# Minibinder mutations against hydrogenase 3 maturation endopeptidase HyCI

The target was hydrogenase 3 maturation endopeptidase HyCI from a Candidatus Bathyarchaeota archaeon.

Target sequence (possibly a single domain): MHSFIDTLSGILSCHRRIAILGIGNELMGDDGLGVLAARRLSTVIKDNPNILVLECGTVPESFTSILLNFRPDLIMVMDAVDFGGSPGSVAIFDASILDRISISTHKPSLGIMAKYLEMNGIKVCMVVLAIQPRSVEFHSGLSEDVEKSMNLVLEYLVKMLNSKA

Starting minibinder: MSRRRLRIRRRPRGKLRQDLGPVLSAPGWDVLEIRQAAPDALVVELENPDGRRRLIHRFFPSAEEADAYFDRVVAAYEALR

Computed backbone of the complex, before any changes:
Amino acid sequence: MHSFIDTLSGILSCHRRIAILGIGNELMGDDGLGVLAARRLSTVIKDNPNILVLECGTVPESFTSILLNFRPDLIMVMDAVDFGGSPGSVAIFDASILDRISISTHKPSLGIMAKYLEMNGIKVCMVVLAIQPRSVEFHSGLSEDVEKSMNLVLEYLVKMLNSKA
Amino acid sequence: MSRRRLRIRRRPRGKLRQDLGPVLSAPGWDVLEIRQAAPDALVVELENPDGRRRLIHRFFPSAEEADAYFDRVVAAYEALR
Repeated sequence: MHSFIDTLSGILSCHRRIAILGIGNELMGDDGLGVLAARRLSTVIKDNPNILVLECGTVPESFTSILLNFRPDLIMVMDAVDFGGSPGSVAIFDASILDRISISTHKPSLGIMAKYLEMNGIKVCMVVLAIQPRSVEFHSGLSEDVEKSMNLVLEYLVKMLNSKA
Repeated sequence: MSRRRLRIRRRPRGKLRQDLGPVLSAPGWDVLEIRQAAPDALVVELENPDGRRRLIHRFFPSAEEADAYFDRVVAAYEALR
């Protein structure tokens, strides 16, 4: 946990205008964790013009104009990703890694969105805060280990975001 | 402090591919190295065909769990021989 806290804190402290995007399908078990996390963040984050939280669902590309207007220097994507961990495991990595990994789904929209922002003069760091899913079954809700990890990640994320000026 | 490291010189197959999962074994990114950055954290270094390198930071609840995962990956990689 210390290494996660230090890494997350380091990323957030290096950026002023932060957009957090919750991605996934809320109807498909653990694949809904990003949307649910963003929804929770929206209810507990203090008003701060430098922080934007979006429930993107399965269509993050639909939020490109909002992001263009906001002009973030960091986009943090919260998503369920199979990175070979045990269920509920946490990883952080550059979002460009997902451009090729989401080949069986329609996640090319993250790479396209990043290029679109760059074409409009926005130099943005895009990272994924990933939680390893256990199952993605229709109408199953979050598995216990995924929910525990999401709650813990959100606890730290809320504290760090609310402490920003 | 002991820093474990595994350099990957062959494309993941079989058990290693299963243990690494689709993110680390997919086409377009080659896993170069898995190293222990802290007792409870591993860093995976990847390279794409253009030579660009990226890091995946993996976090474990304990050093024991990080070591157990590392042992499993090492064993699976050595089985490729």

All structures and binding outcomes here were computed rather than measured.

## P22M, R54E and F59G

This variant was predicted to destabilize the complex relative to the starting design, and it could not be placed reliably on the target. Binder Phe59 had rested against target Ser3, Phe4, Thr7, Val90, Ala91 and Ile92, a surface glycine cannot cover. R54E reversed a charge that had paired with target Asp94, while P22M altered a loop touching target Asp82. The lost ring and reversed charge were both plausible causes.

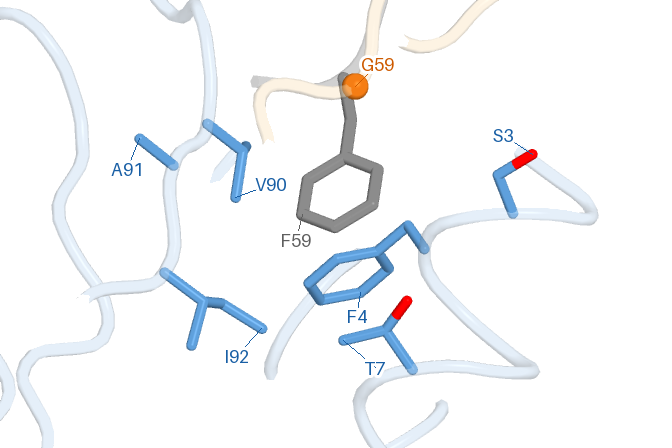
F59G is overlaid on the earlier pose near target Phe4, Val90 and Ile92, with the old side chain gray, the new one orange and target residues blue. Here and below, any dashes link polar atoms that lie close in one sampled model; the text goes by what most predictions agree on, which may be fewer bonds.

## L20T, V23I and F59H

These mutations were also predicted to destabilize the complex, leaving the binding mode uncertain. Binder Val23 had contacted target Phe83, which binder Leu20 only grazed. Histidine kept a ring at position 59, but its polarity probably suited that largely nonpolar patch less well.

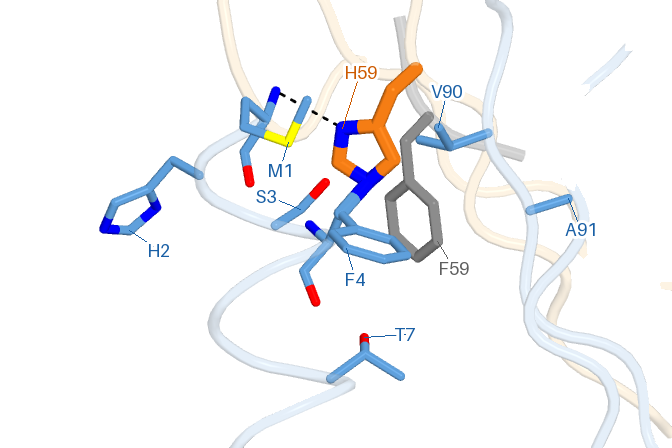
F59H is shown with target Ser3, Phe4, Thr7 and Val90.

## D40Y, H57F and Y69T

Destabilization was predicted for this combination, and no dependable pose emerged. D40Y removed a carboxylate that had hydrogen-bonded to target Ser3 and the Met1 backbone. Binder His57 had paired with target Ile92 through backbone atoms, which phenylalanine retains, and binder Tyr69 had only brushed target Gly84. No single cause stood out.

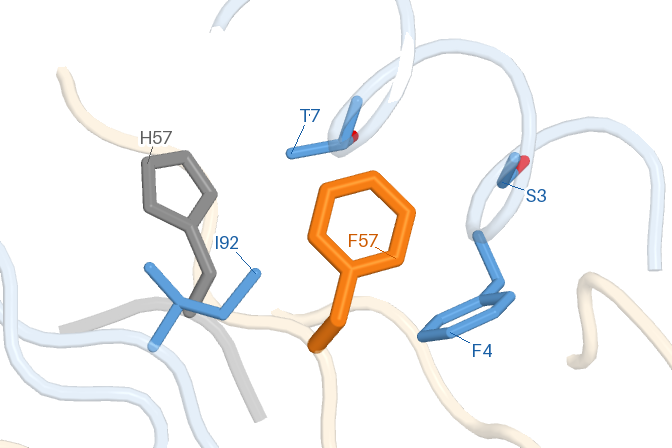
H57F is shown with target Phe4, Thr7 and Ile92.

## P22A, L46I and I56A

This variant was predicted to stabilize the complex and became the working design. Binder Ala22 formed backbone hydrogen bonds with target Asp82, where proline had only packed. Alanine has the amide hydrogen that proline lacks, which may have helped.

Binder Ile46 preserved the contact with target Ile97, while the smaller Ala56 kept target Phe93 but lost Ile97. Binder Val23 gained contacts with target Val81 and Ile97, suggesting that the loop had settled into the freed space.

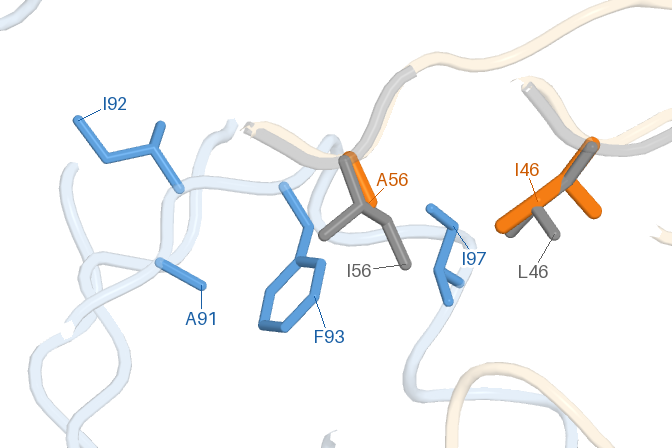
I56A and L46I are shown with target Phe93 and Ile97.

## D19F, L24M and P27E

A large destabilization was predicted for these loop mutations, with no reliable placement of the binder. Its Asp19 and Leu24 had only skimmed target Phe83, and its Pro27 target Arg100. Such light contacts did not explain the loss.

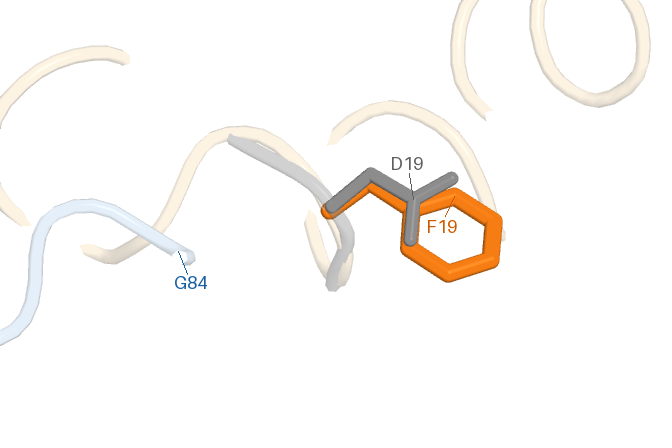
D19F is shown with target Gly84.

## P12L, A22G and H57Y

The complex was predicted to be strongly destabilized, and its arrangement was unresolved. Binder Pro12 had made no lasting target contact. Glycine at position 22 may have loosened the loop bonded to target Asp82, while tyrosine may have been too bulky beside target Ile92.

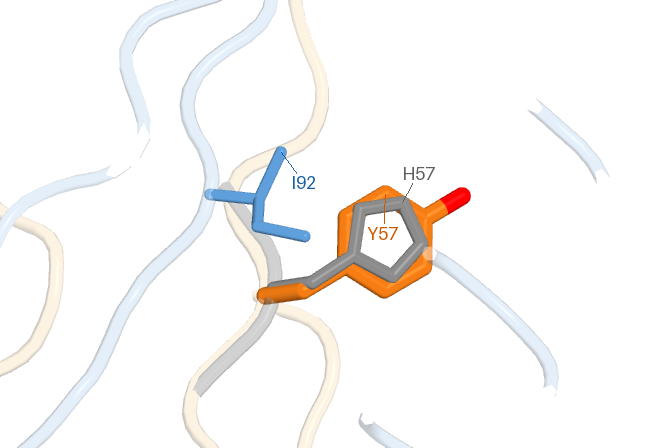
H57Y is shown with target Ile92.

## A22G and A56I

This pair was predicted to destabilize the complex. Binder Gly22 lost the hydrogen bonds to target Asp82 and merely grazed Gly84. The restored Ile56 touched target Phe93 as alanine had, but binder Val23 lost target Val81 and Ile97. Extra loop flexibility, crowding at position 56, or both could have displaced the loop.

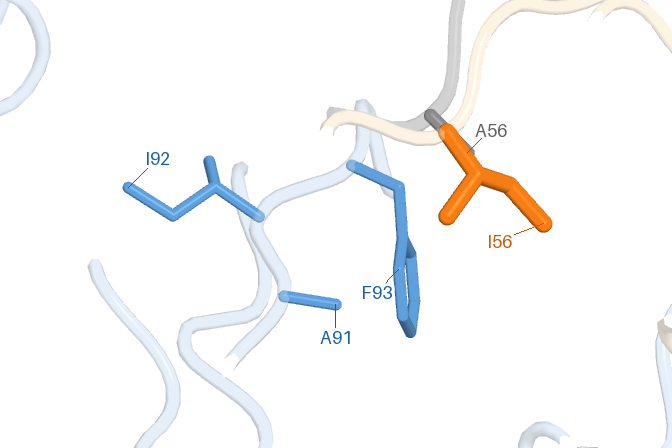
A56I is shown with target Ala91, Ile92 and Phe93.

## D19K, R54Y and F59W

These mutations were predicted to destabilize the complex severely and gave no trustworthy pose. Tyrosine could not reproduce the salt bridge from binder Arg54 to target Asp94, and tryptophan may have been too large for the Phe59 site. D19K reversed a charge at the interface edge, near target Phe83 and Gly84.

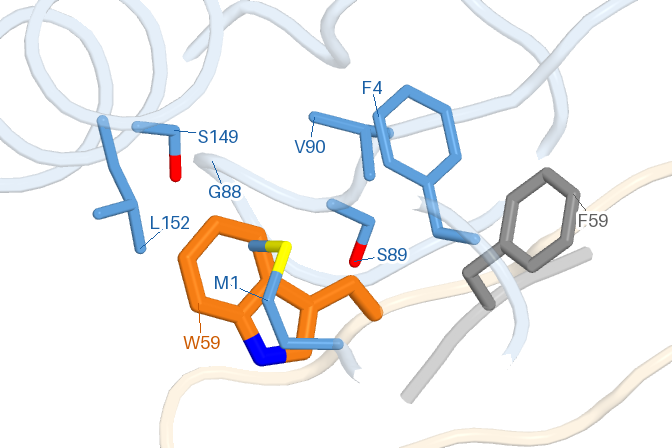
F59W is shown with target Met1, Phe4, Val90 and Leu152.

## I46M, R58K and F60I

Despite fairly conservative chemistry, this variant was predicted to destabilize the complex greatly, and its pose was uncertain. Binder Arg58 had lain against target Phe83 and hydrogen-bonded to its backbone, a role that lysine, lacking the flat guanidinium group, may have filled poorly. Binder Ile46 had contacted target Ile97, and binder Phe60 had shared a backbone hydrogen bond with target Met1, so those mutations could also have contributed.

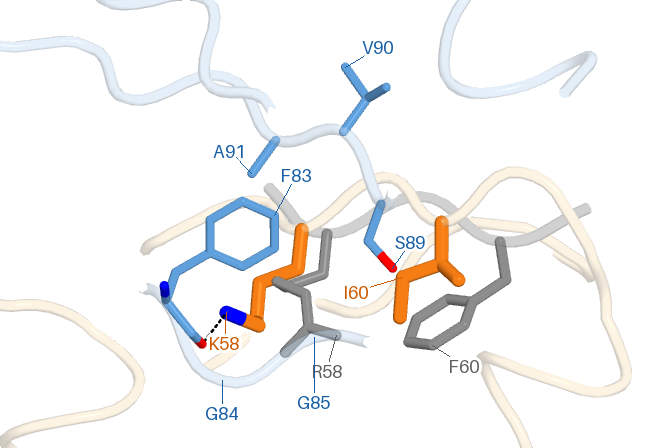
R58K and F60I are shown with target Phe83, Ser89, Val90 and Ala91.

## H57L and R58F

Together these were predicted to stabilize the complex, and both entered the working design. Binder Leu57 retained the backbone pairing with target Ile92. Binder Phe58 gave up arginine's hydrogen bond but packed against both target Phe83 and Ala91, a nonpolar surface that plausibly suited an aromatic ring.

Binder Pro61 gained contact with target Ser89, and the binder helix formed hydrogen bonds from Glu65 to target Ser86 and from Tyr69 to the target Phe83 backbone. The loop carrying binder Ala22 and Val23 lost part of its hold on target Asp82.

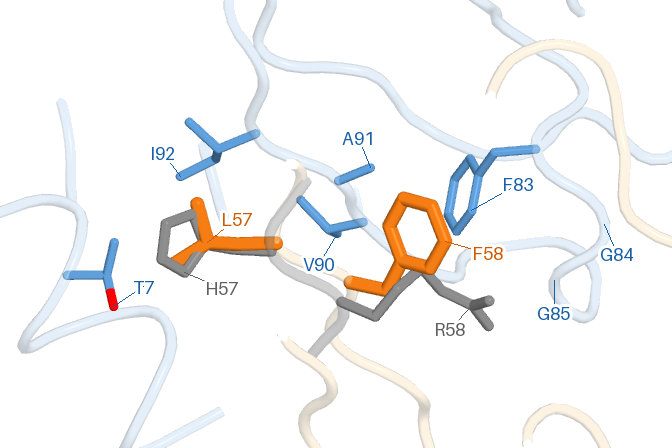
R58F and H57L are shown with target Phe83, Ala91 and Ile92.

## P27N, W29M and F58E

Predicted stability fell sharply with this variant, which had no well-defined binding mode. F58E introduced a carboxylate where a ring had covered target Phe83 and Ala91, probably a costly place for an acid. W29M removed a broad ring from target Ile97 and Arg100, while binder Pro27 had been only lightly engaged with Arg100.

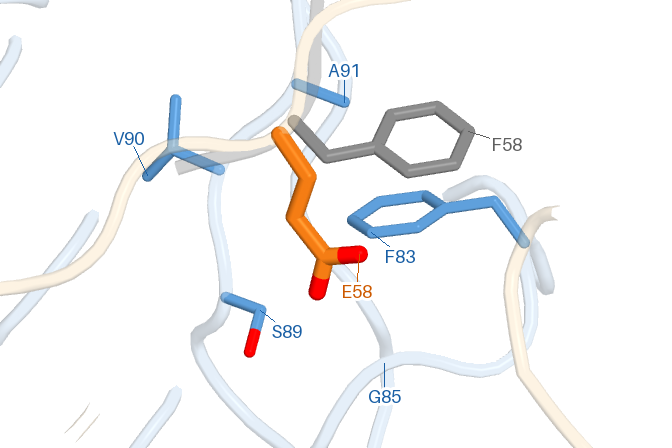
F58E is shown with target Phe83, Val90 and Ala91.

## A22P, L57H and F58R

Restoring these starting residues was predicted to destabilize the complex markedly. Binder Pro22 lost the backbone bond to target Asp82, and binder Arg58 touched target Phe83 but not Ala91. The target contacts of binder Pro61 and the hydrogen bonds from Glu65 and Tyr69 also disappeared. Binder His57 kept its backbone pairing and added packing on target Thr7 and Ile92, and binder Phe59 gained target Ala91, but these gains apparently did not compensate.

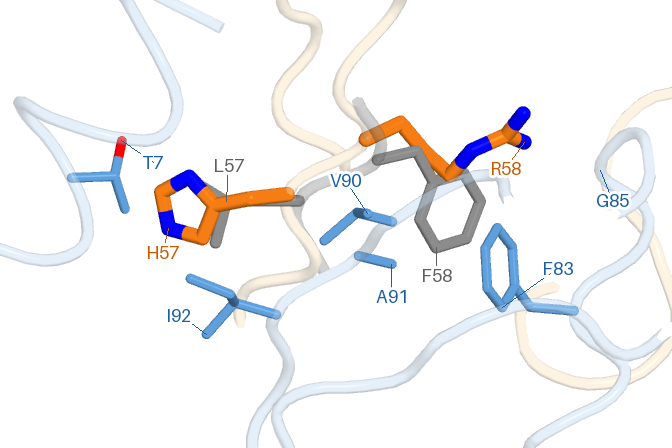
L57H and F58R are shown with target Thr7, Phe83, Ala91 and Ile92.

## L55P and F59N

Strong destabilization was predicted here too. Binder Asn59 only skimmed the patch that phenylalanine had filled and lost the backbone bond to target Val90. Binder Leu55 had made little target contact, but proline tends to distort a strand, which might explain why neighbouring Arg54 lost its salt bridge to target Asp94. Binder Phe58 shifted from target Ala91 to Phe93.

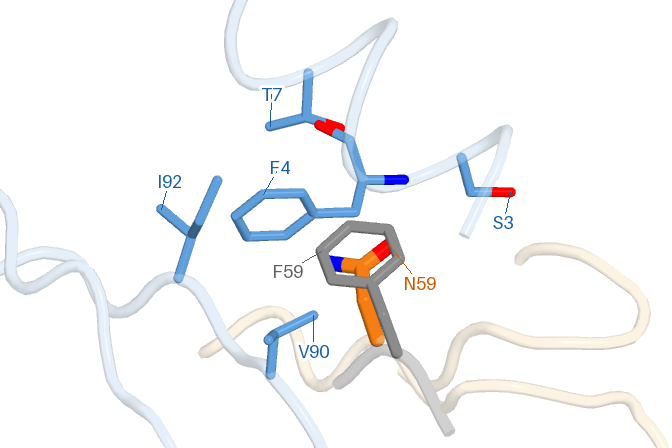
F59N is shown with target Phe4, Thr7, Val90 and Ile92.

## R54H, F58I and Y69N

This combination was predicted to destabilize the complex substantially and could not be positioned with confidence. Histidine, shorter than arginine and mostly neutral, was a poor candidate for pairing with target Asp94. F58I removed the ring beside target Phe83 and Ala91, and Y69N shortened a side chain that had reached the target Phe83 backbone and Gly84. Any of these could have mattered.

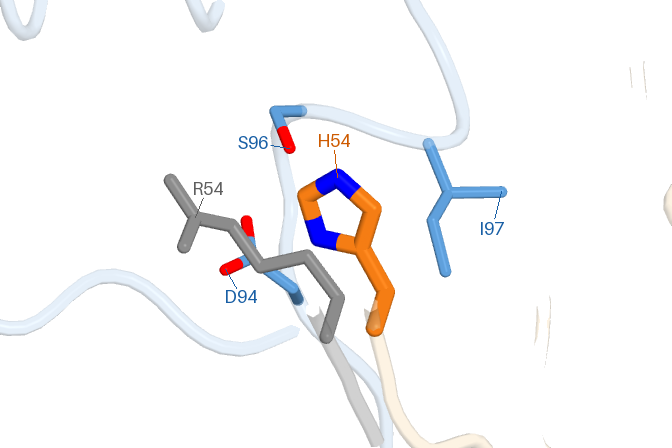
R54H is shown with target Asp94, Ser96 and Ile97.

## A38H, I46L and R72T

A large stabilization of the complex was predicted, and this variant became the working design. Binder His38 packed against target Ser3, which alanine had scarcely reached. Binder position 46 remained marginal to target Ile97, and R72T removed a hydrogen bond to the target Gly84 backbone. Binder Ala26 gained target Ile97, while binder Trp29 moved from target Arg100 to Ser96. These modest shifts did not fully explain the size of the gain.

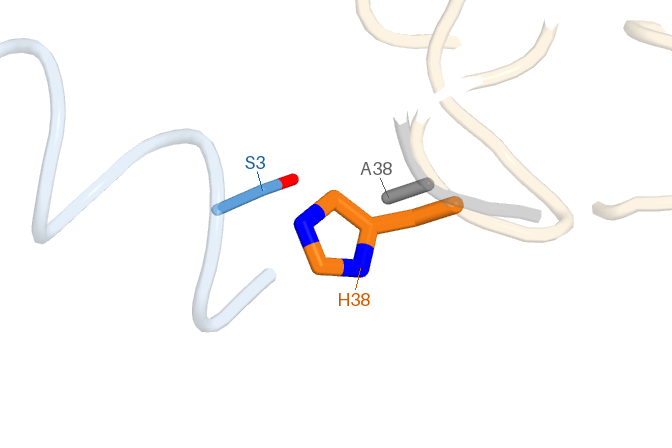
A38H is shown with target Ser3.

## Final design

That variant was the best overall, with a confidently modelled interface and much stronger predicted binding than the start. It carried P22A, A38H, I56A, H57L, R58F and R72T, with position 46 back to leucine.

Final sequence: MSRRRLRIRRRPRGKLRQDLGAVLSAPGWDVLEIRQAHPDALVVELENPDGRRRLALFFFPSAEEADAYFDTVVAAYEALR

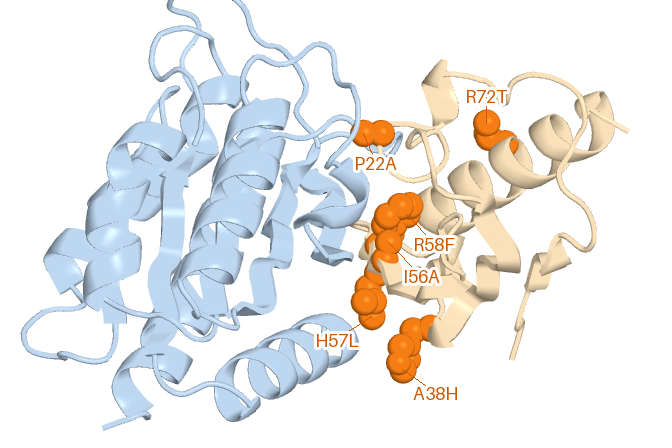
The final complex is shown with the target pale blue, the binder pale orange and side chains that differ from the start as orange spheres.

## What the predictions favored

The predictions favored a binder strand pairing through the backbones of Leu57 and Phe59 with target Ile92 and Val90. Phenylalanine was preferred at 59, against target Phe4 and its neighbours, and at 58, against target Phe83 and Ala91. Binder Arg54 supplied a long, positive side chain for target Asp94.

Around this strand, the favored binder had alanine at 22 for backbone bonding to target Asp82, a small residue at 56, tryptophan at 29 against target Ser96 and Ile97, and histidine at 38 beside target Ser3. Binder Glu65 and Tyr69 engaged the target loop at Ser86 and Gly84.

The predictions argued against replacing Phe59 or Arg54, placing charge at 58, using proline or glycine at 22, and putting proline in the pairing strand. Because mutations were always made in combination, each of these preferences remained an inference.